Nanobody edits against a stress-response A/B barrel protein from Chara braunii

An isoleucine in a loop was the most distinctive residue of this site, a greasy side chain with lysines, an arginine and an aspartate nearby. The target was the stress-response A/B barrel domain-containing protein of Chara braunii, possibly just one domain of it, and the binder was a 120-residue nanobody.

Target sequence: MLRHVALLEMKDGTPDSAVAGILTELESLKRTLPAEVKLVNYTFGQDAGLVPSGNAHVAVVADFEDEDGYRAYQSNAEHQAIIKNFIIPHLRKLTTSQFIIKA

Starting nanobody: EVQLVESGGGLVQAGGSLRLSCAASGFTVSDYIMTWYRQAPGKEREWVAAILSNGNTYYADSVKGRFTISRDNSKNTVYLQMNSLKPEDTAVYYCNVNIRRPGEPDKDYWGQGTQVTVSS

In silico complex, binder last:
């Protein structure tokens, strides 16, 4: 199983509604991603505010059966549109990692 | 010190091509989101293209399929290849990065811009 983690740091002054909009679009994407993505788990949320500073503002964790599923996710048109329209306008930094986990 | 220096602008006929360069210093381009903006006279500055630290690229609808953003990490430089240029592409083009220093608000850094003029 392949786990993809994305951590989004938003620009200072990004309104709460912009972060909420990202999460709403990701909920919609979760329901509409096609079977070729081979999605096993898809979890995301706003930072819980447990530390004073330094955390990313949004975290996304996606599990795929294999690398082909991850590649289909990356190229998915709805996913790309969310990134372009909802994320990029507010994004300061993106950090990602992909690693193998035993199911 | 963070600096961005754009170059490669000029006058070109419609249908022509230009390649813009953004030479960066004071930071590593592959660690940040690098963005091209443009501003036509009397209009607001608009987002054109972005390259993320992971290498993924995104484009405004008005330029998708015609413009390509890229980077050369060995030269710490970002490029905008502009093909099939139209008169509506006439603008000053700016390179941008947003950087947050420890203990400070984030800041947008801009170059001085390079003029692109597309004649019909």

All structures and effects on binding came from a computer model, and none was measured. Numbering runs sequentially along each chain, without an antibody scheme. Each mutant was built on and compared with the best design so far, called the reference.

At the start, the binder's framework residue Trp47 and CDR2 residues Leu52 and Tyr58 surrounded that isoleucine, the target's Ile88. CDR3 faced the target's charged Lys11, Asp12 and Arg92.

1. With Y58F, N98A and P105S, the first mutant ranked far lower, and the model could not place it reliably on the target. The binder's Tyr58 had rested on the target's Ile83 and Ile88, and Asn98 in CDR3 on Lys11 and Arg92, while Pro105 had only grazed Asp12. Removing the tyrosine hydroxyl or shortening the asparagine may have mattered, but the edits could not be separated.

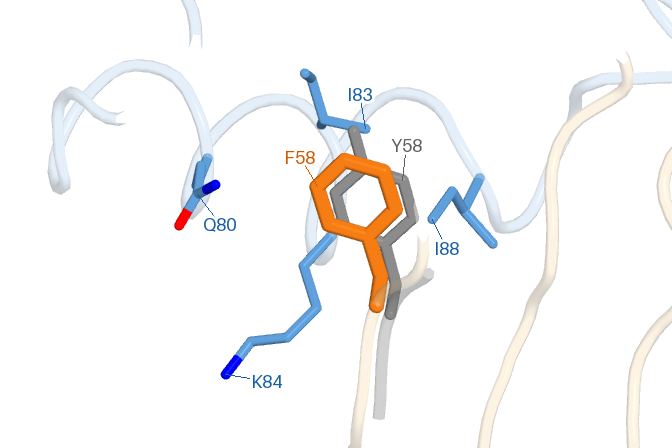
Y58F beside the target's Gln80, Ile83, Lys84 and Ile88, with the old side chain gray, the new one orange and target residues blue. Throughout, dashed lines are the polar contacts of just the one model drawn; the text goes by what most predictions agree on, which may be fewer bonds.

2. I33F, A50G and L52V left predicted affinity about level, so the reference stayed. In CDR1, Phe33 kept the contact with the target's Leu91 and also reached Ile88. In CDR2, the shorter Val52 held Leu94 but let go of Ile88, and Gly50 touched nothing steadily. The larger ring plausibly covered what the smaller side chains had vacated.

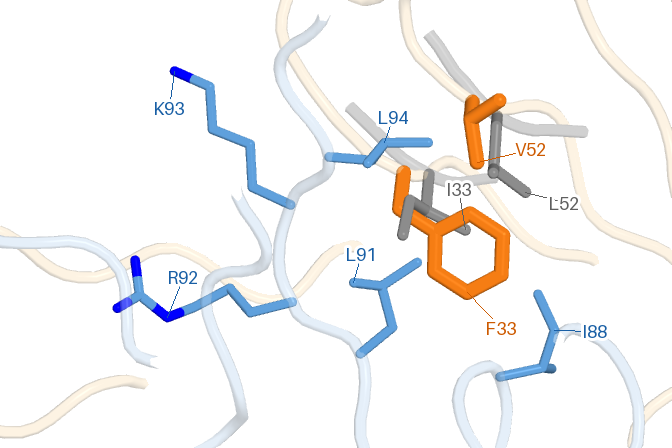
I33F and L52V with the target's Ile88, Leu91 and Leu94.

3. P105K made no real difference to computed binding and was not kept. The CDR3 lysine lay against the target's Asp12, and the binder's Asp108 gained a salt bridge to Lys11. Despite its opposite charge, Lys105 formed no salt bridge with Asp12.

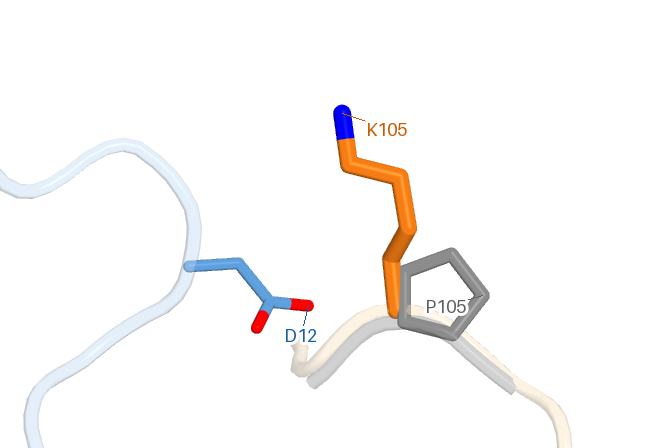
P105K next to the target's Asp12.

4. The combination of L52E, N98Y and P105A was much less likely to bind, by the model, which found no dependable binding mode. Glu52 put a charge where leucine had met the target's nonpolar Ile88 and Leu94, and Tyr98 put a bulky ring where asparagine had fitted against Lys11 and Arg92. Either could have been costly, and a role for Ala105 was not excluded.

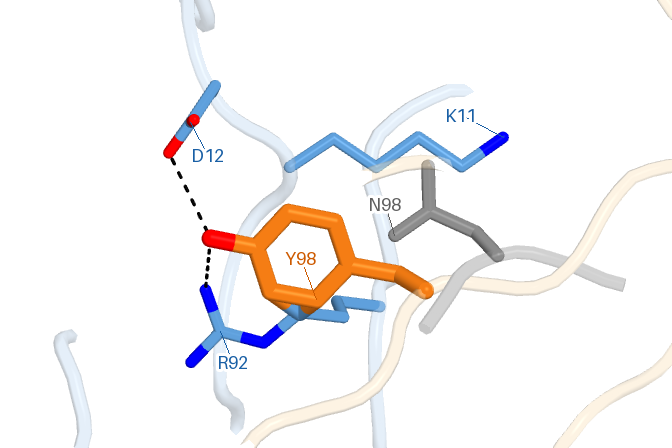
N98Y with the target's Lys11, Asp12 and Arg92.

5. Y58W was predicted to boost binding, and this mutant became the reference. Tryptophan kept tyrosine's contacts with the target's Ile83 and Ile88 and extended to Gln80 and Lys84, although the binder's Leu52 slipped off Ile88. The broader ring probably covered more of the helix face, including the nonpolar stems of the glutamine and lysine.

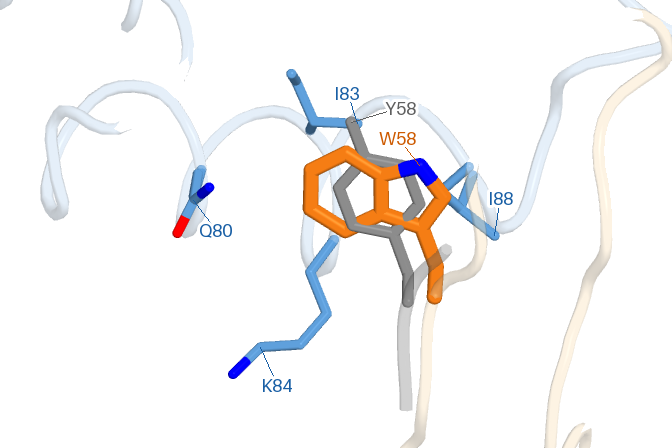
Y58W against the target's Gln80, Ile83, Lys84 and Ile88.

6. After W58M and P105N, computed binding went down sharply, and no trustworthy complex emerged. Flexible methionine replaced the flat ring that had spanned the target's Gln80, Ile83, Lys84 and Ile88. That seemed the likelier cause, since Pro105 hardly met the target, but the asparagine was not tested alone.

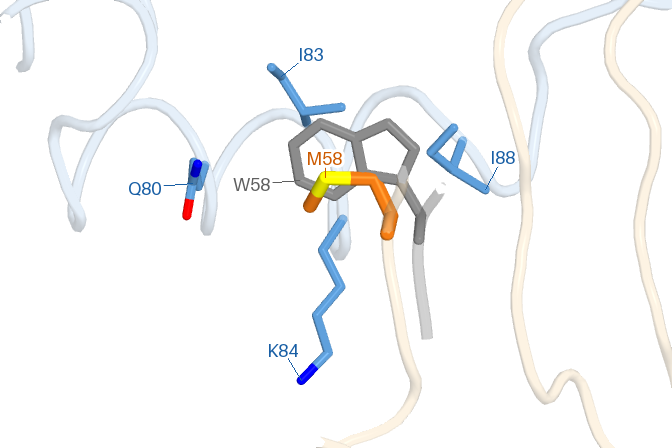
W58M with the target's Gln80, Ile83, Lys84 and Ile88.

7. Y59E raised predicted affinity and was carried forward. This CDR2 position only brushed the target's Lys84, both before and after. The binder's Asp61 settled against that lysine as Trp58 came off it. The contacts did not explain the gain, though extra negative charge near a lysine may have helped.

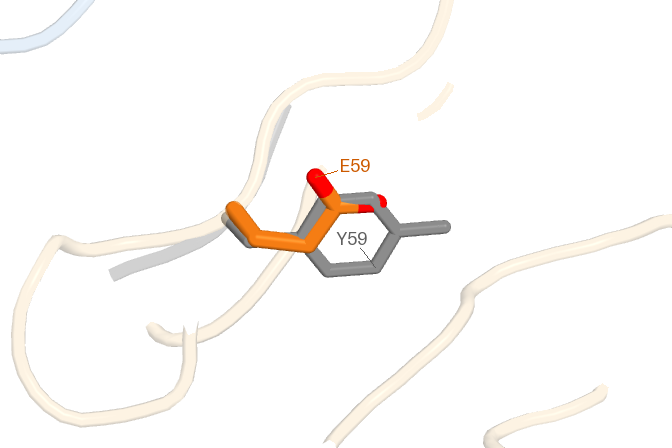
Y59E, with no target residue close enough to be drawn.

8. Y32N, L52F and N56R together ranked higher, and all three entered the reference. Where Leu52 had been left touching only the target's Leu94, phenylalanine spanned Ile88, Leu91 and Leu94, a natural match for an aromatic ring. Arg56 in CDR2 hydrogen-bonded to the backbone of Gln74, where asparagine had made no steady contact. Position 32 in CDR1 stayed off the target, and the binder's Arg100 gained a salt bridge to Glu9. No single edit could be credited.

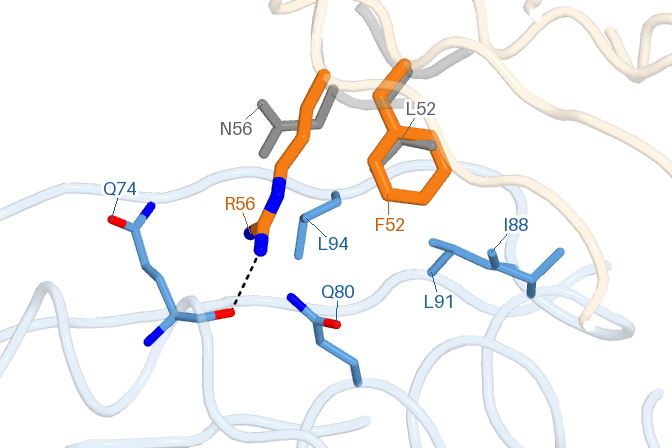
L52F and N56R with the target's Gln74, Ile88, Leu91 and Leu94.

9. With I99Y and R100K in CDR3, the mutant ranked about level and was set aside. Lys100 still leaned on the target's Arg92, but lost both the salt bridge to Glu9 and the close approach to Arg92's like charge, changes that may have cancelled. Tyr99 gave up only a faint touch on Arg92.

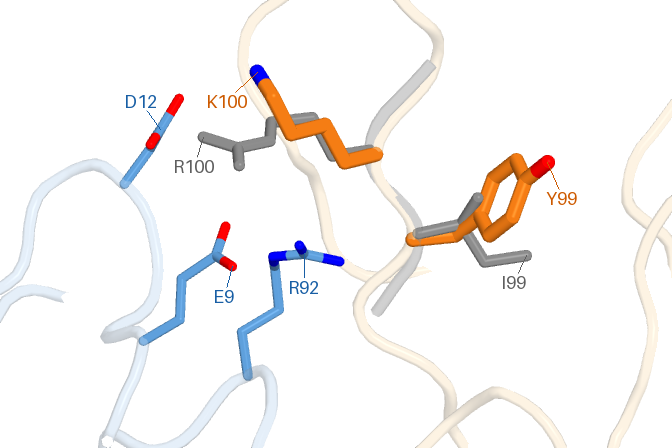
R100K and I99Y with the target's Glu9, Asp12 and Arg92.

10. E59D with D106S made the nanobody more likely to bind, by the model, and both edits were kept. Unlike the glutamate, Asp59 engaged the target's Lys84 through a salt bridge and a backbone hydrogen bond. In CDR3, Ser106 touched less of the target than aspartate had, but kept a hydrogen bond to the backbone of Asp12 without placing a negative charge beside it. The binder's Arg100 also paired with Asp12. Better charge matching at either spot could account for the gain.

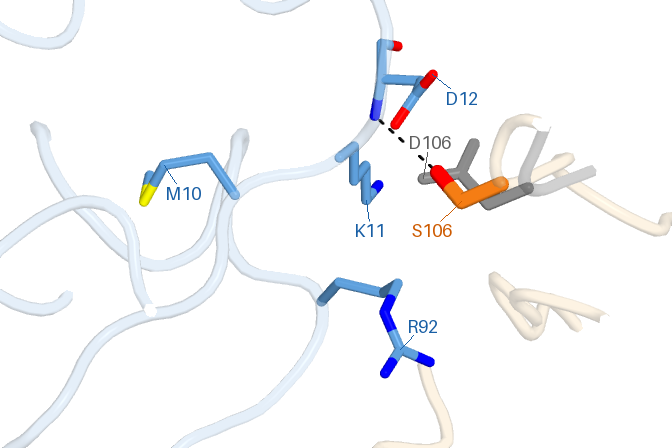
D106S with the target's Lys11, Asp12 and Arg92.

11. I33W was predicted to diminish binding greatly. The binder's Ile33 had by then nestled against the target's Leu91, Arg92 and Lys93. Tryptophan kept only Leu91 of these and moved onto Ile88, which the binder's Phe52 lost. Two large rings probably competed for one space, whereas Phe33 had been tolerated earlier alongside the small Val52 and Gly50.

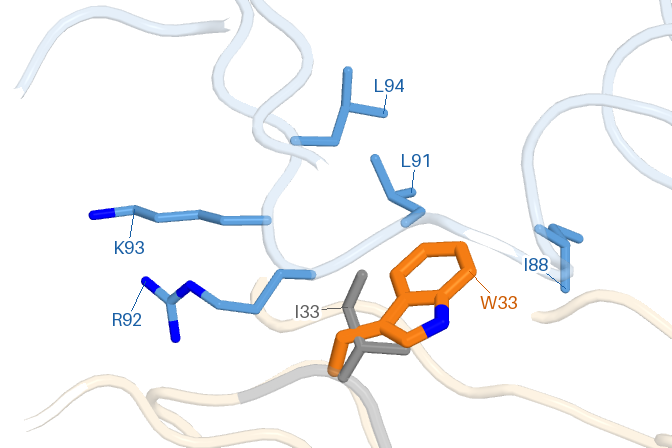
I33W with the target's Ile88, Leu91, Arg92 and Lys93.

12. Predicted affinity fell with S106T. Threonine kept the hydrogen bond to the target's Asp12, added another through its own backbone, and touched Arg92, while the binder's Arg100 came off Arg92. The extra methyl group may have crowded the loop, but the contacts gave no clear reason for the drop.

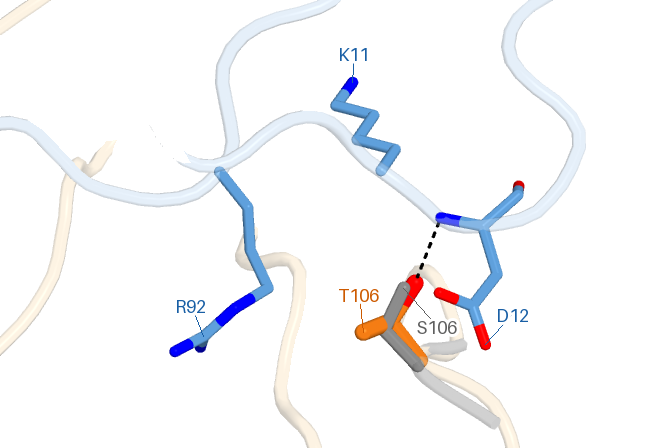
S106T with the target's Lys11, Asp12 and Arg92.

13. The reversion W58Y left computed binding essentially unchanged, and the reference kept tryptophan. Tyrosine covered the target's Ile83, Lys84 and Ile88 but not Gln80, and the binder's Arg56 lost its hydrogen bond to Gln74. Tryptophan's earlier advantage evidently depended on its surroundings, perhaps because tyrosine now reached Lys84 too.

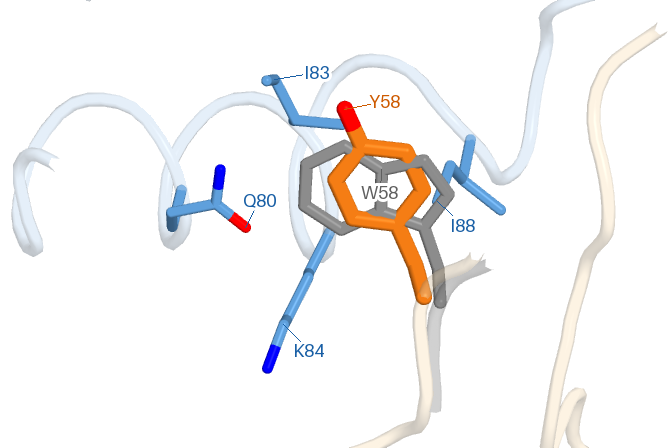
W58Y with the target's Gln80, Ile83, Lys84 and Ile88.

14. The mutant carrying W58L and I99Y ranked lower. Of the target surface that tryptophan had covered, leucine reached only Ile88. The binder also lost the Asp59 salt bridge to Lys84 and the Arg56 bond to Gln74, though Trp47 gained a hydrogen bond to the Lys84 backbone. Position 99 remained marginal, so the missing ring was the more plausible cause.

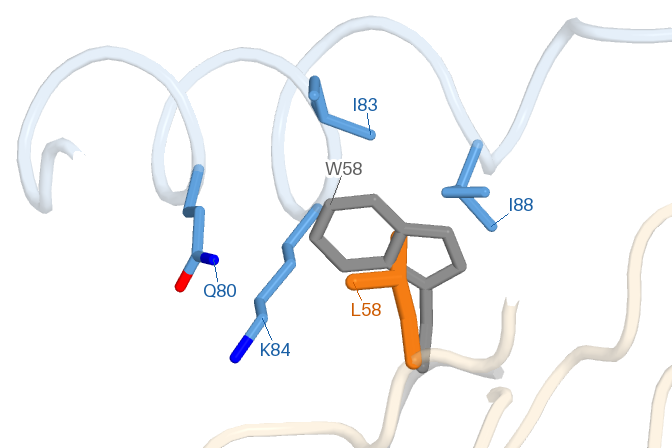
W58L with the target's Gln80, Ile83, Lys84 and Ile88.

15. F52V, I99L and P105E sent computed binding steeply down. Valine only skimmed the target's Ile88 and Leu94 and missed Leu91, all of which phenylalanine had covered. Unlike in mutant 2, there was no Phe33 to fill in. Glu105 brought a like charge close to the target's Asp12, while Leu99 stayed peripheral. Lost packing and repulsion may both have contributed.

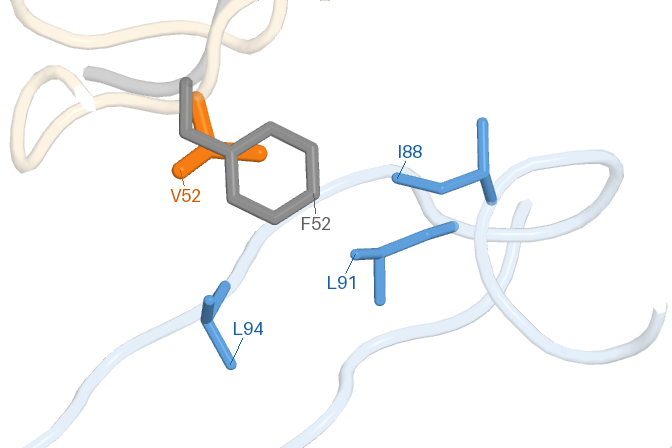
F52V with the target's Ile88, Leu91 and Leu94.

16. S53T neither raised nor lowered predicted affinity appreciably, and serine stayed. Both side chains at this CDR2 position made only glancing contact with the target's Leu94, so the added methyl group apparently had little to act on.

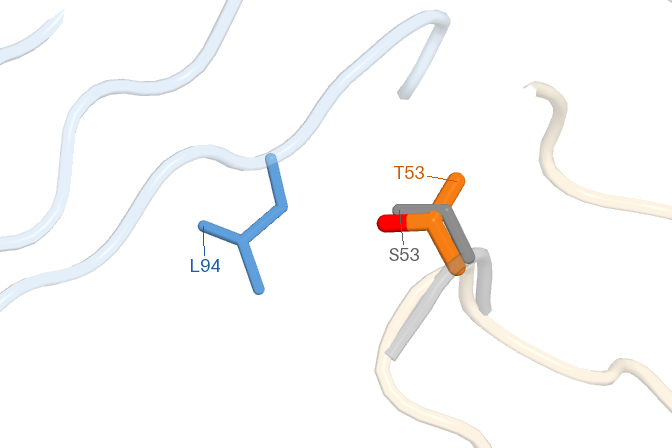
S53T near the target's Leu94.

17. R56G plus R100P left the nanobody less likely to bind, by the model. Gly56 lost the hydrogen bond to the target's Gln74, and Pro100 stayed against Arg92 but gave up the salt bridges to Glu9 and Asp12. The Gln74 bond had vanished without evident cost in mutant 13, which hinted at the lost charge pairs or proline's rigidity, though neither edit was isolated.

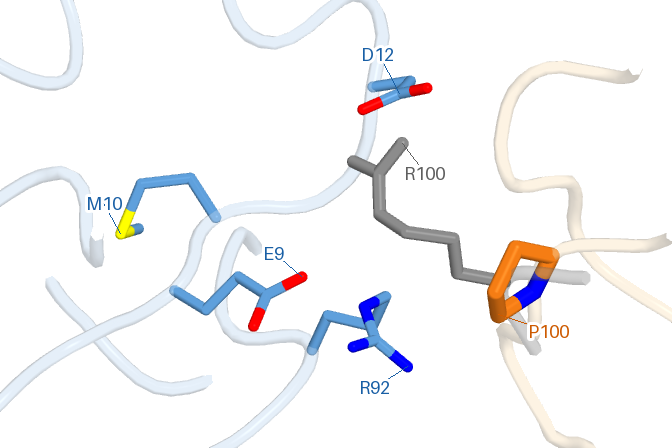
R100P with the target's Glu9, Asp12 and Arg92.

The best design overall was mutant 10, which ranked far higher than the start and had a confidently predicted interface. It differed from the starting nanobody by Y32N, L52F, N56R, Y58W, Y59D and D106S.

Final nanobody: EVQLVESGGGLVQAGGSLRLSCAASGFTVSDNIMTWYRQAPGKEREWVAAIFSNGRTWDADSVKGRFTISRDNSKNTVYLQMNSLKPEDTAVYYCNVNIRRPGEPSKDYWGQGTQVTVSS

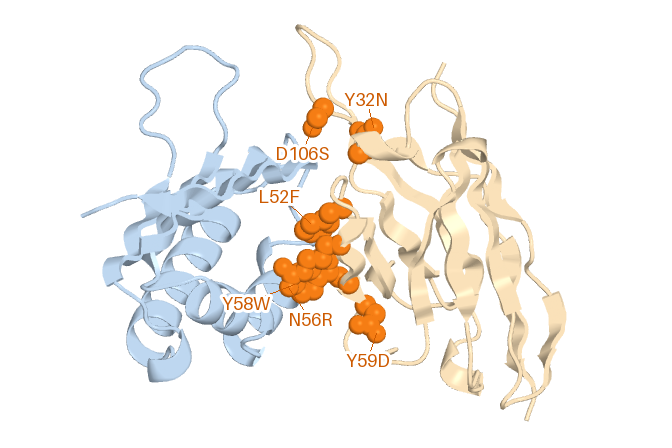
The whole final complex, with the target pale blue, the binder pale orange and the side chains that differ from the start as orange spheres.

The predictions favored aromatic cover around the target's Ile88. That meant tryptophan or tyrosine at binder position 58 along the Gln80 to Lys84 helix, Trp47 beside it, and phenylalanine at 52 across Ile88, Leu91 and Leu94, with a modest isoleucine at 33 leaving it room.

Around that core, the favored design matched the target's charges. The binder's Asp59 and Asp61 met Lys84, Arg100 met Glu9 and Asp12, and Asp108 met Lys11, while a small, neutral Ser106 bonded to the Asp12 backbone. Asn98 was worth retaining, although it was only ever changed alongside other residues. The value of Arg56 was less certain, and positions 53 and 99 appeared to contribute little.

The predictions argued against tryptophan at 33 next to Phe52, and against threonine at 106. On the weaker evidence of combined edits, they also disfavored nonaromatic side chains at 58, a charge or an uncompensated small residue at 52, and acidic side chains beside the target's Asp12.